The target is a PepSY-like domain-containing protein from Pontibacter sp. 172403-2, possibly a single domain of it. The binder is a nanobody, numbered sequentially along its chain rather than by an antibody scheme.

Target sequence: MSVSFTSCQGEDVAPQDVPSVVTNTLMSAFPNATDLDWEKKNGSYEADFDIDTVDYEALLDASGKMLQVKHEITEVQLPETVKNTISQNYKDTRIDDAEMVEKGSDKYYQVELESSGPDQKLVFSADGVVQTDISYWD

Starting nanobody: EVQLVESGGGLVQAGESLRLSCAASGSTSGISVWGWYRQPPGKQREGVAAILSAGTINYAESVKGRFAISKANAKNTVYLQMNSLRPEDTAVYYCKVIQGSDHYWGQGTQVTVSS

Predicted complex (target, then binder):
Amino acid sequence: MSVSFTSCQGEDVAPQDVPSVVTNTLMSAFPNATDLDWEKKNGSYEADFDIDTVDYEALLDASGKMLQVKHEITEVQLPETVKNTISQNYKDTRIDDAEMVEKGSDKYYQVELESSGPDQKLVFSADGVVQTDISYWD
Amino acid sequence: EVQLVESGGGLVQAGESLRLSCAASGSTSGISVWGWYRQPPGKQREGVAAILSAGTINYAESVKGRFAISKANAKNTVYLQMNSLRPEDTAVYYCKVIQGSDHYWGQGTQVTVSS
Repeated sequence: MSVSFTSCQGEDVAPQDVPSVVTNTLMSAFPNATDLDWEKKNGSYEADFDIDTVDYEALLDASGKMLQVKHEITEVQLPETVKNTISQNYKDTRIDDAEMVEKGSDKYYQVELESSGPDQKLVFSADGVVQTDISYWD
Repeated sequence: EVQLVESGGGLVQAGESLRLSCAASGSTSGISVWGWYRQPPGKQREGVAAILSAGTINYAESVKGRFAISKANAKNTVYLQMNSLRPEDTAVYYCKVIQGSDHYWGQGTQVTVSS
């Protein structure tokens, strides 16, 4: 039996099948969004889109409430505190991916580290403190 | 419930500036998006600028570089600084907030830019 990659927990949703309250919230927050694609995920909706060539994702519940938003950032855009924690506490790793996540008024940084061992997915506060009680948003 | 009052509209010459204000009152905790929208004559309402509660700012391409949105949290007030105004910016400008799943609109303020 061949090994298949498990698909994401979300399922593609045609734009006409997204509740208008969800679409209205997204377009209100991101009037310049392009390349918009939707997935339905455990009763919520996840939007993938671009703002000025930067990849964004937003998670909204079925009532149109925005739960969280993230976008890709470069290593230079990470806070120095986060970079210092990585260099000191995660030696022999390379930053493979970095994202900034907004959850309400809170801001977090998601980092994927590549090493000779298993890759690590970490969530940092802006002060460079690893957050163990906040799940990494794939 | 949130009430929104816009001010600062008026008639100006092309190339001039205006600053719009929108004051929010009522039950304002938990607002996730503060935005400015406009309805040009004979057209549909369109987004202009938005600021998210954590500070991310987005602009429509047509105003990027000319308009600036800002928020004074202590005053529950959002501003739109409109520089280098063009006749195409003529519209009724609306403030909007999103609080959870609720969308609240102001009554609008007219901006007219003459050449």

The site on the target spans a helix (N24 to A29), the following loop (F30 to N32), and a patch of strands and loops that includes M66, V69 and E102. Every structure and binding outcome here is a computed prediction, not a measurement.

## Candidate 1

Problem: Binder T28 in CDR1 has no steady contact. In CDR2, S53 hydrogen-bonds to the target's G104 backbone and G55 grazes its E102. What does T28I+S53F+G55H do?

Solution: Predicted binding is stronger, and this becomes the current lead. F53 packs against target M66, Q68, V69, E102 and G104. H55 lies against target E102 and K107, and both it and binder A54 gain backbone hydrogen bonds to E102. I28 still has no steady partner. The added CDR2 packing probably helps, though no single change can be credited.

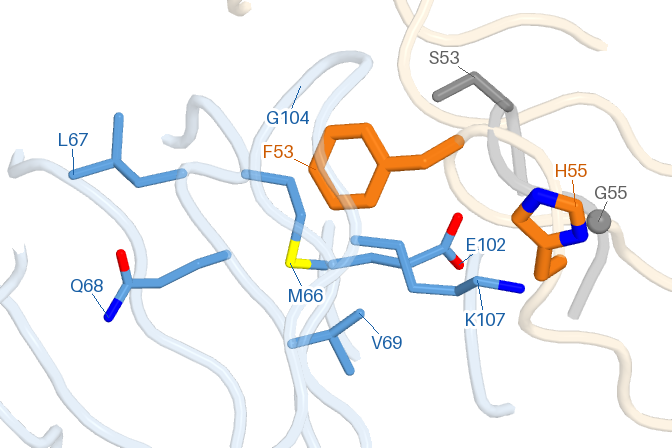
S53F and G55H near target M66, V69, E102 and K107, with old side chains gray, new ones orange and target residues blue. Throughout, dashed lines are the polar contacts of just the one model drawn; the text goes by what most predictions agree on, which may be fewer bonds.

## Candidate 2

Problem: Binder N58 in CDR2 hydrogen-bonds to the target's A29 backbone and rests on its F30. How does N58R fare?

Solution: The modelled interface deteriorates sharply, leaving no reliable binding pose. Arginine may be too long for a spot where a short amide reaches the backbone.

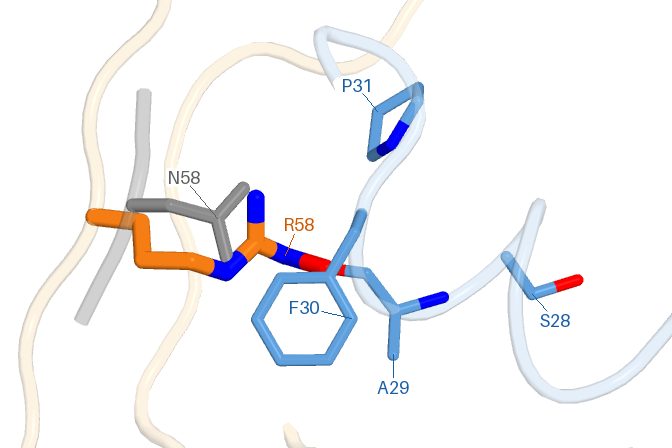
N58R beside target S28, A29, F30 and P31.

## Candidate 3

Problem: In CDR3, binder H103 sits against target N24 and hydrogen-bonds to T25. What follows from H103Q?

Solution: Predicted binding is much weaker. Q103 only brushes target T25 and S28, suggesting that a flexible amide cannot replace the ring's packing and hydrogen bond.

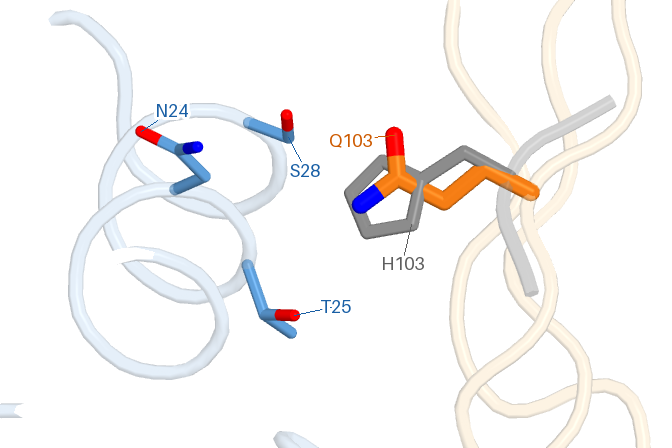
H103Q by target N24, T25 and S28.

## Candidate 4

Problem: Binder L52 in CDR2 contacts target A29, F30 and M66. Does L52I make a difference?

Solution: The modelled interface improves, and the current lead takes on I52. It keeps target A29 and F30 and reaches V69 in place of M66. Binder F53 adds target L67, and binder N58 gains a hydrogen bond to target N32. Branching nearer the backbone may seat the loop better on this hydrophobic patch.

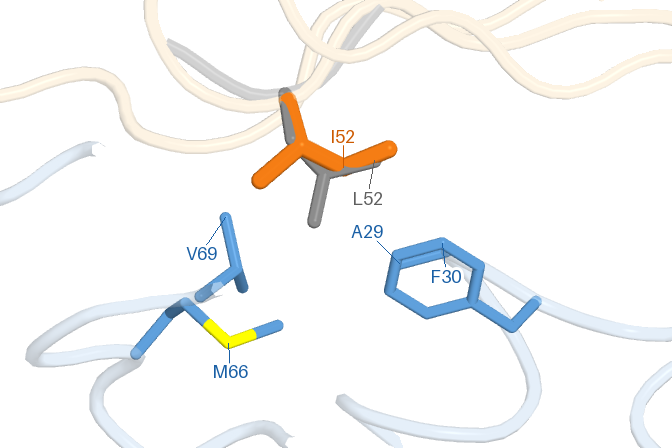
L52I among target A29, F30, M66 and V69.

## Candidate 5

Problem: Binder I52 touches target A29, F30 and V69. Its CDR2 neighbour T56 contacts target F30 and V69 and bonds twice to E102, while N58 bonds to target A29 and N32. What about I52Y+T56H+N58H?

Solution: Predicted binding is far weaker, with no dependable pose. Three rings may crowd a surface suited to smaller residues, but their effects cannot be separated.

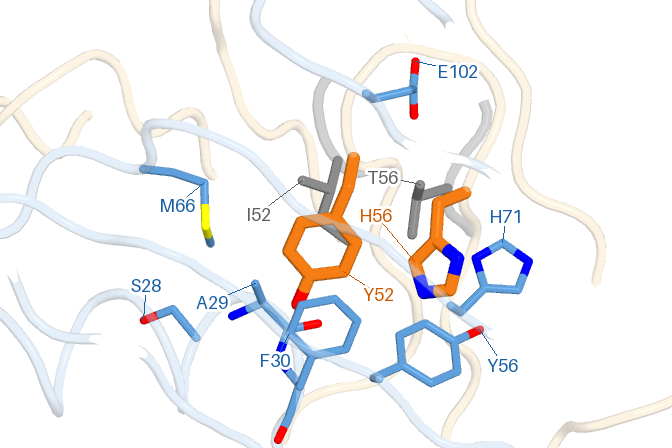
T56H and I52Y, laid onto the earlier design's pose, near target A29, F30, M66 and E102.

## Candidate 6

Problem: Binder T56 hydrogen-bonds to target E102 through both backbone and side chain, and touches F30 and V69. What does T56Y do?

Solution: The modelled interface deteriorates greatly. The tyrosine reaches target Y56, V69, H71, M100 and E102, hydrogen-bonding to H71 and the M100 backbone. However, both bonds to E102 disappear, as does binder N58's bond to target N32. The lost bonds apparently matter more than the wider reach.

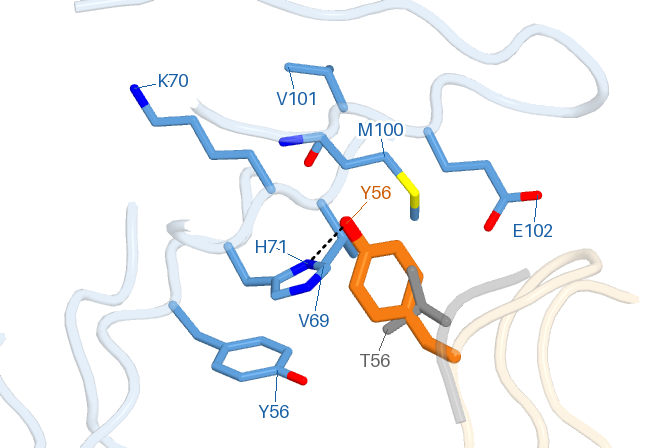
T56Y near target Y56, V69, H71, M100 and E102.

## Candidate 7

Problem: Binder I52 nestles against target A29, F30 and V69. How does I52M compare?

Solution: Predicted binding is much weaker. M52 retains target A29 and F30 but misses V69, and binder N58 loses its bond to target N32. Methionine is also hydrophobic, so shape and rigidity probably matter here.

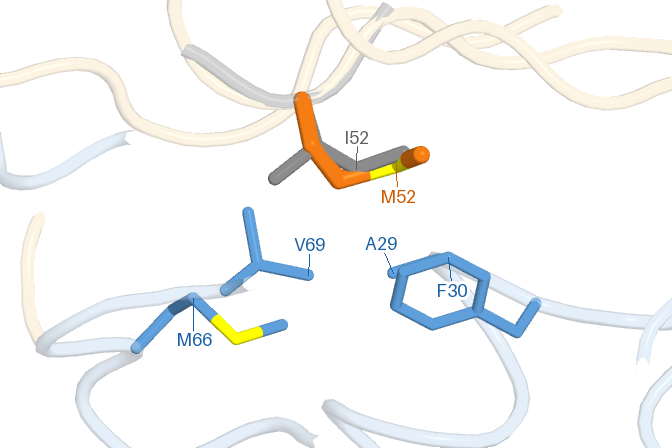
I52M among target A29, F30, M66 and V69.

## Candidate 8

Problem: Binder I98 in CDR3 leans on T25 of the target helix. What happens with I98V?

Solution: Predicted binding is stronger, so V98 joins the current lead. Valine only skims target T25 and S28, and the contacts do not explain the gain.

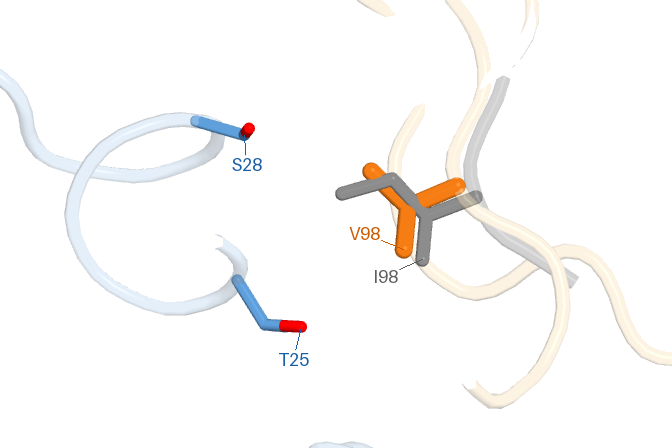
I98V next to target T25 and S28.

## Candidate 9

Problem: Binder S101 in CDR3 lightly touches target S63. What is the effect of S101P?

Solution: The modelled interface holds about steady, and the current lead keeps serine. Proline makes the same faint contact, so this position probably contributes little.

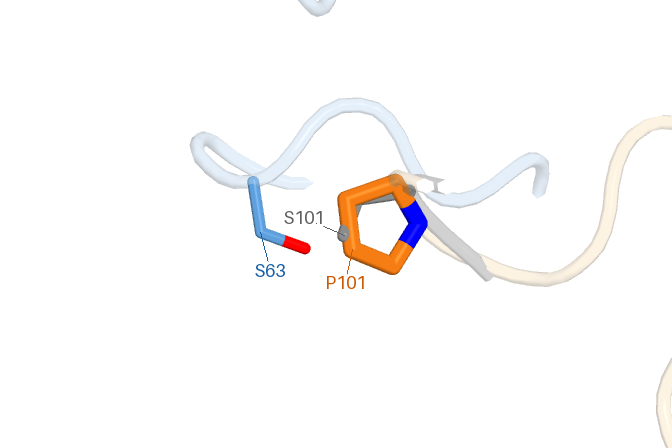
S101P near target S63.

## Candidate 10

Problem: Binder F53 covers target M66 to V69, E102 and G104, N58 bonds to target A29 and N32, and G100 in CDR3 grazes target T25, G64 and K65. How does F53Q+N58L+G100R fare?

Solution: Predicted binding is far weaker, and no credible pose emerges. Losing the aromatic ring, losing the amide at 58, or placing a positive charge near target K65 could each contribute.

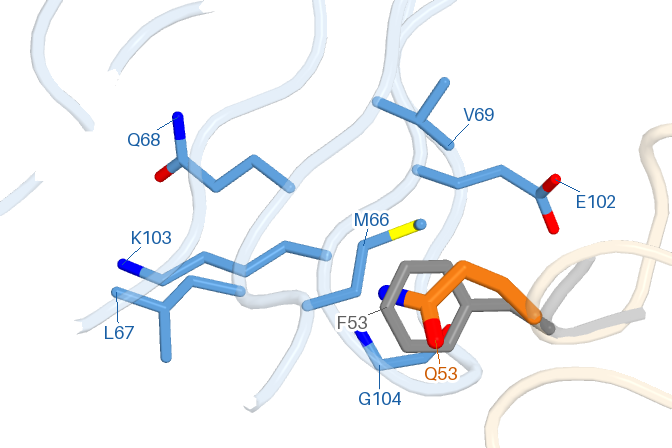
F53Q by target M66, L67, Q68, V69, E102 and G104.

## Candidate 11

Problem: Binder T56 bonds to target E102, and N58 to target A29 and N32. In the current lead, H103 rests on target N24 and bonds to S28. What comes of T56P+N58F+H103N?

Solution: The modelled interface deteriorates severely, with no trustworthy pose. Proline lacks a backbone NH and phenylalanine a polar side chain, so lost hydrogen bonds are a plausible cause, though no change is isolated.

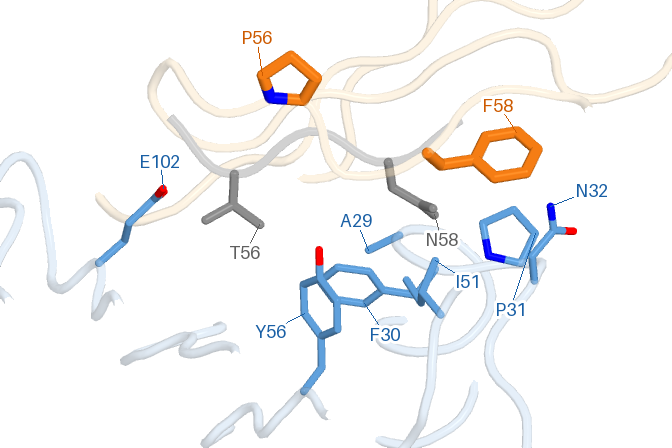
N58F and T56P near target A29, F30, N32 and E102.

## Candidate 12

Problem: In CDR2, binder A50 brushes target S28 and A29, I52 now contacts target A29, F30 and M66, and A54's backbone bonds to target E102. What does A50I+I52F+A54V do?

Solution: Predicted binding is much weaker, and the binder finds no convincing placement. All three side chains grow, and together they may overfill the space against the target.

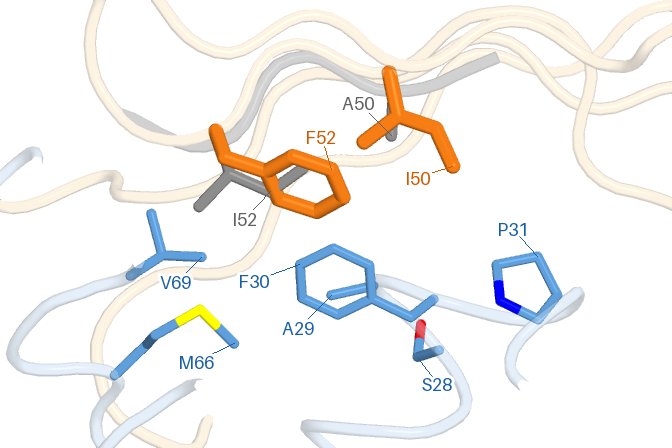
I52F and A50I near target S28, A29, F30 and M66.

## Candidate 13

Problem: Binder I52 lies on target A29, F30 and M66, H55 on target E102 and K107, and H103 against target N24 and S28. What about I52L+H55G+H103I?

Solution: The modelled interface deteriorates heavily, and the pose is uncertain. Two changes restore starting residues that once supported a pose. That casts suspicion on H103I, which cannot hydrogen-bond through its side chain, but all three may share the cost.

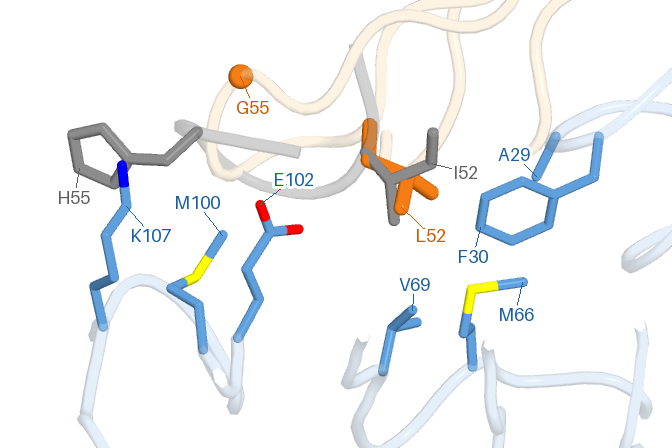
I52L and H55G near target A29, F30, M66, E102 and K107.

## Candidate 14

Problem: Binder G100 makes only glancing contact with target T25, G64 and K65. How does G100D compare?

Solution: Predicted binding is essentially unchanged, and the current lead stays. D100 forms a salt bridge with target K65, and binder S32 gains contact with target M66. The cost of stripping water from the charges may offset their attraction.

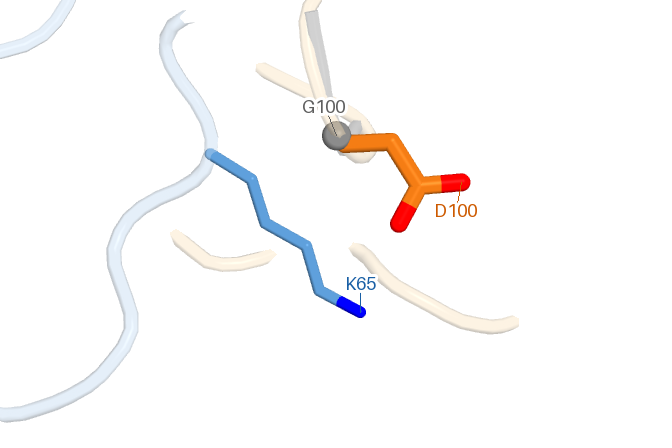
G100D beside target K65.

## Candidate 15

Problem: Binder N58 rests on target F30 and hydrogen-bonds to N32 and the A29 backbone. What does N58Q do?

Solution: Predicted binding is weaker. Q58 keeps F30 but makes neither bond. Binder I52 loses target M66 and T56 loses target V69, although H103 gains a bond to target T25. One extra methylene seems enough to misplace the amide.

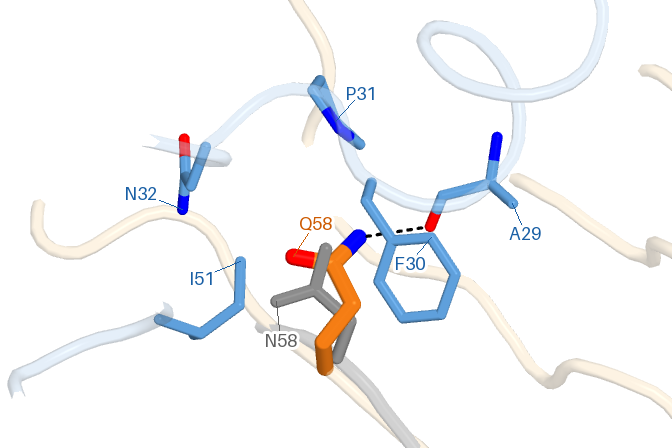
N58Q by target A29, F30 and N32.

## Candidate 16

Problem: Binder H55 contacts target E102 and K107, N58 bonds to target A29 and N32, and H103 meets target N24 and S28. What follows from H55W+N58M+H103L?

Solution: The modelled interface deteriorates greatly. W55 preserves histidine's contacts, but M58 trades its bonds for packing on target F30, I51 and Y56, and L103 scarcely reaches target S28. Binder S101 gains a bond to the target's S63 backbone, while Y59 loses its bond to target N32 and CDR2 packing thins. The changes at 58 and 103 are the likelier causes, judging by their single variants.

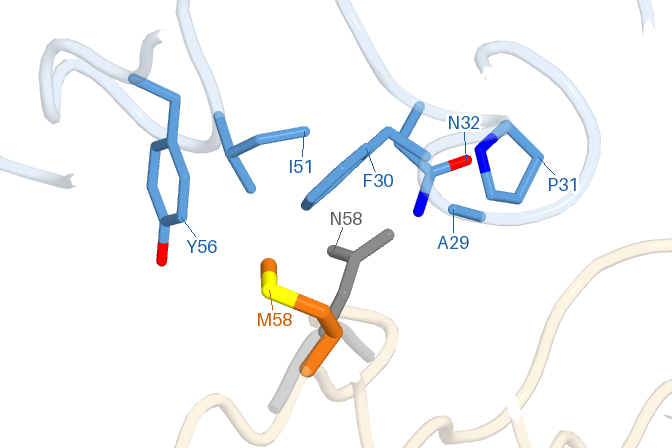
N58M near target F30, N32, I51 and Y56.

## What the target wants

The best design is candidate 8, carrying T28I+L52I+S53F+G55H+I98V. Its predicted binding is far stronger than the start's, and its interface is modelled with confidence.

Final nanobody: EVQLVESGGGLVQAGESLRLSCAASGSISGISVWGWYRQPPGKQREGVAAIIFAHTINYAESVKGRFAISKANAKNTVYLQMNSLRPEDTAVYYCKVVQGSDHYWGQGTQVTVSS

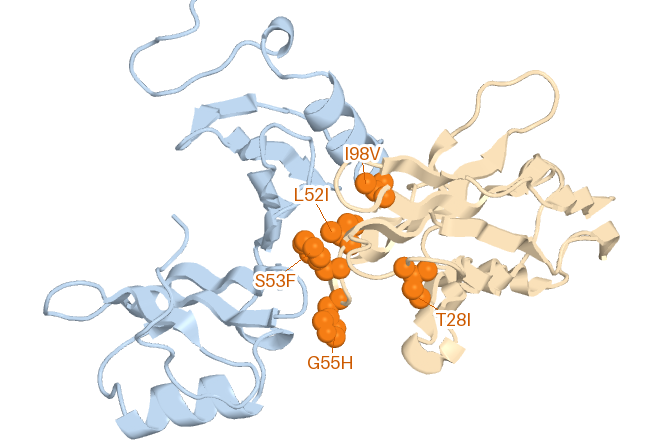
The final complex, with the target pale blue, the binder pale orange and side chains that differ from the start as orange spheres.

The predictions favor an interface carried mainly by CDR2. Binder position 52 suits isoleucine, against target A29 and F30, over leucine or methionine. Phenylalanine at 53 covers the target's M66 to V69 stretch and histidine at 55 meets its E102 and K107, though these two were gained together. Binder residues 54 to 56 hydrogen-bond to target E102, with a small hydroxyl side chain preferred at 56. Position 58 favors asparagine, whose short amide reaches target A29 and N32.

Along the target helix, the predictions favor histidine at binder 103 and valine over isoleucine at 98, while binder Y37 and K96 bond to target S28. Binder positions 100 and 101 each tolerate the one change tried there alone, without gain. The models argue against longer side chains at 58, bulk at 56, replacing H103, and trading well-placed hydrogen bonds for extra contact area.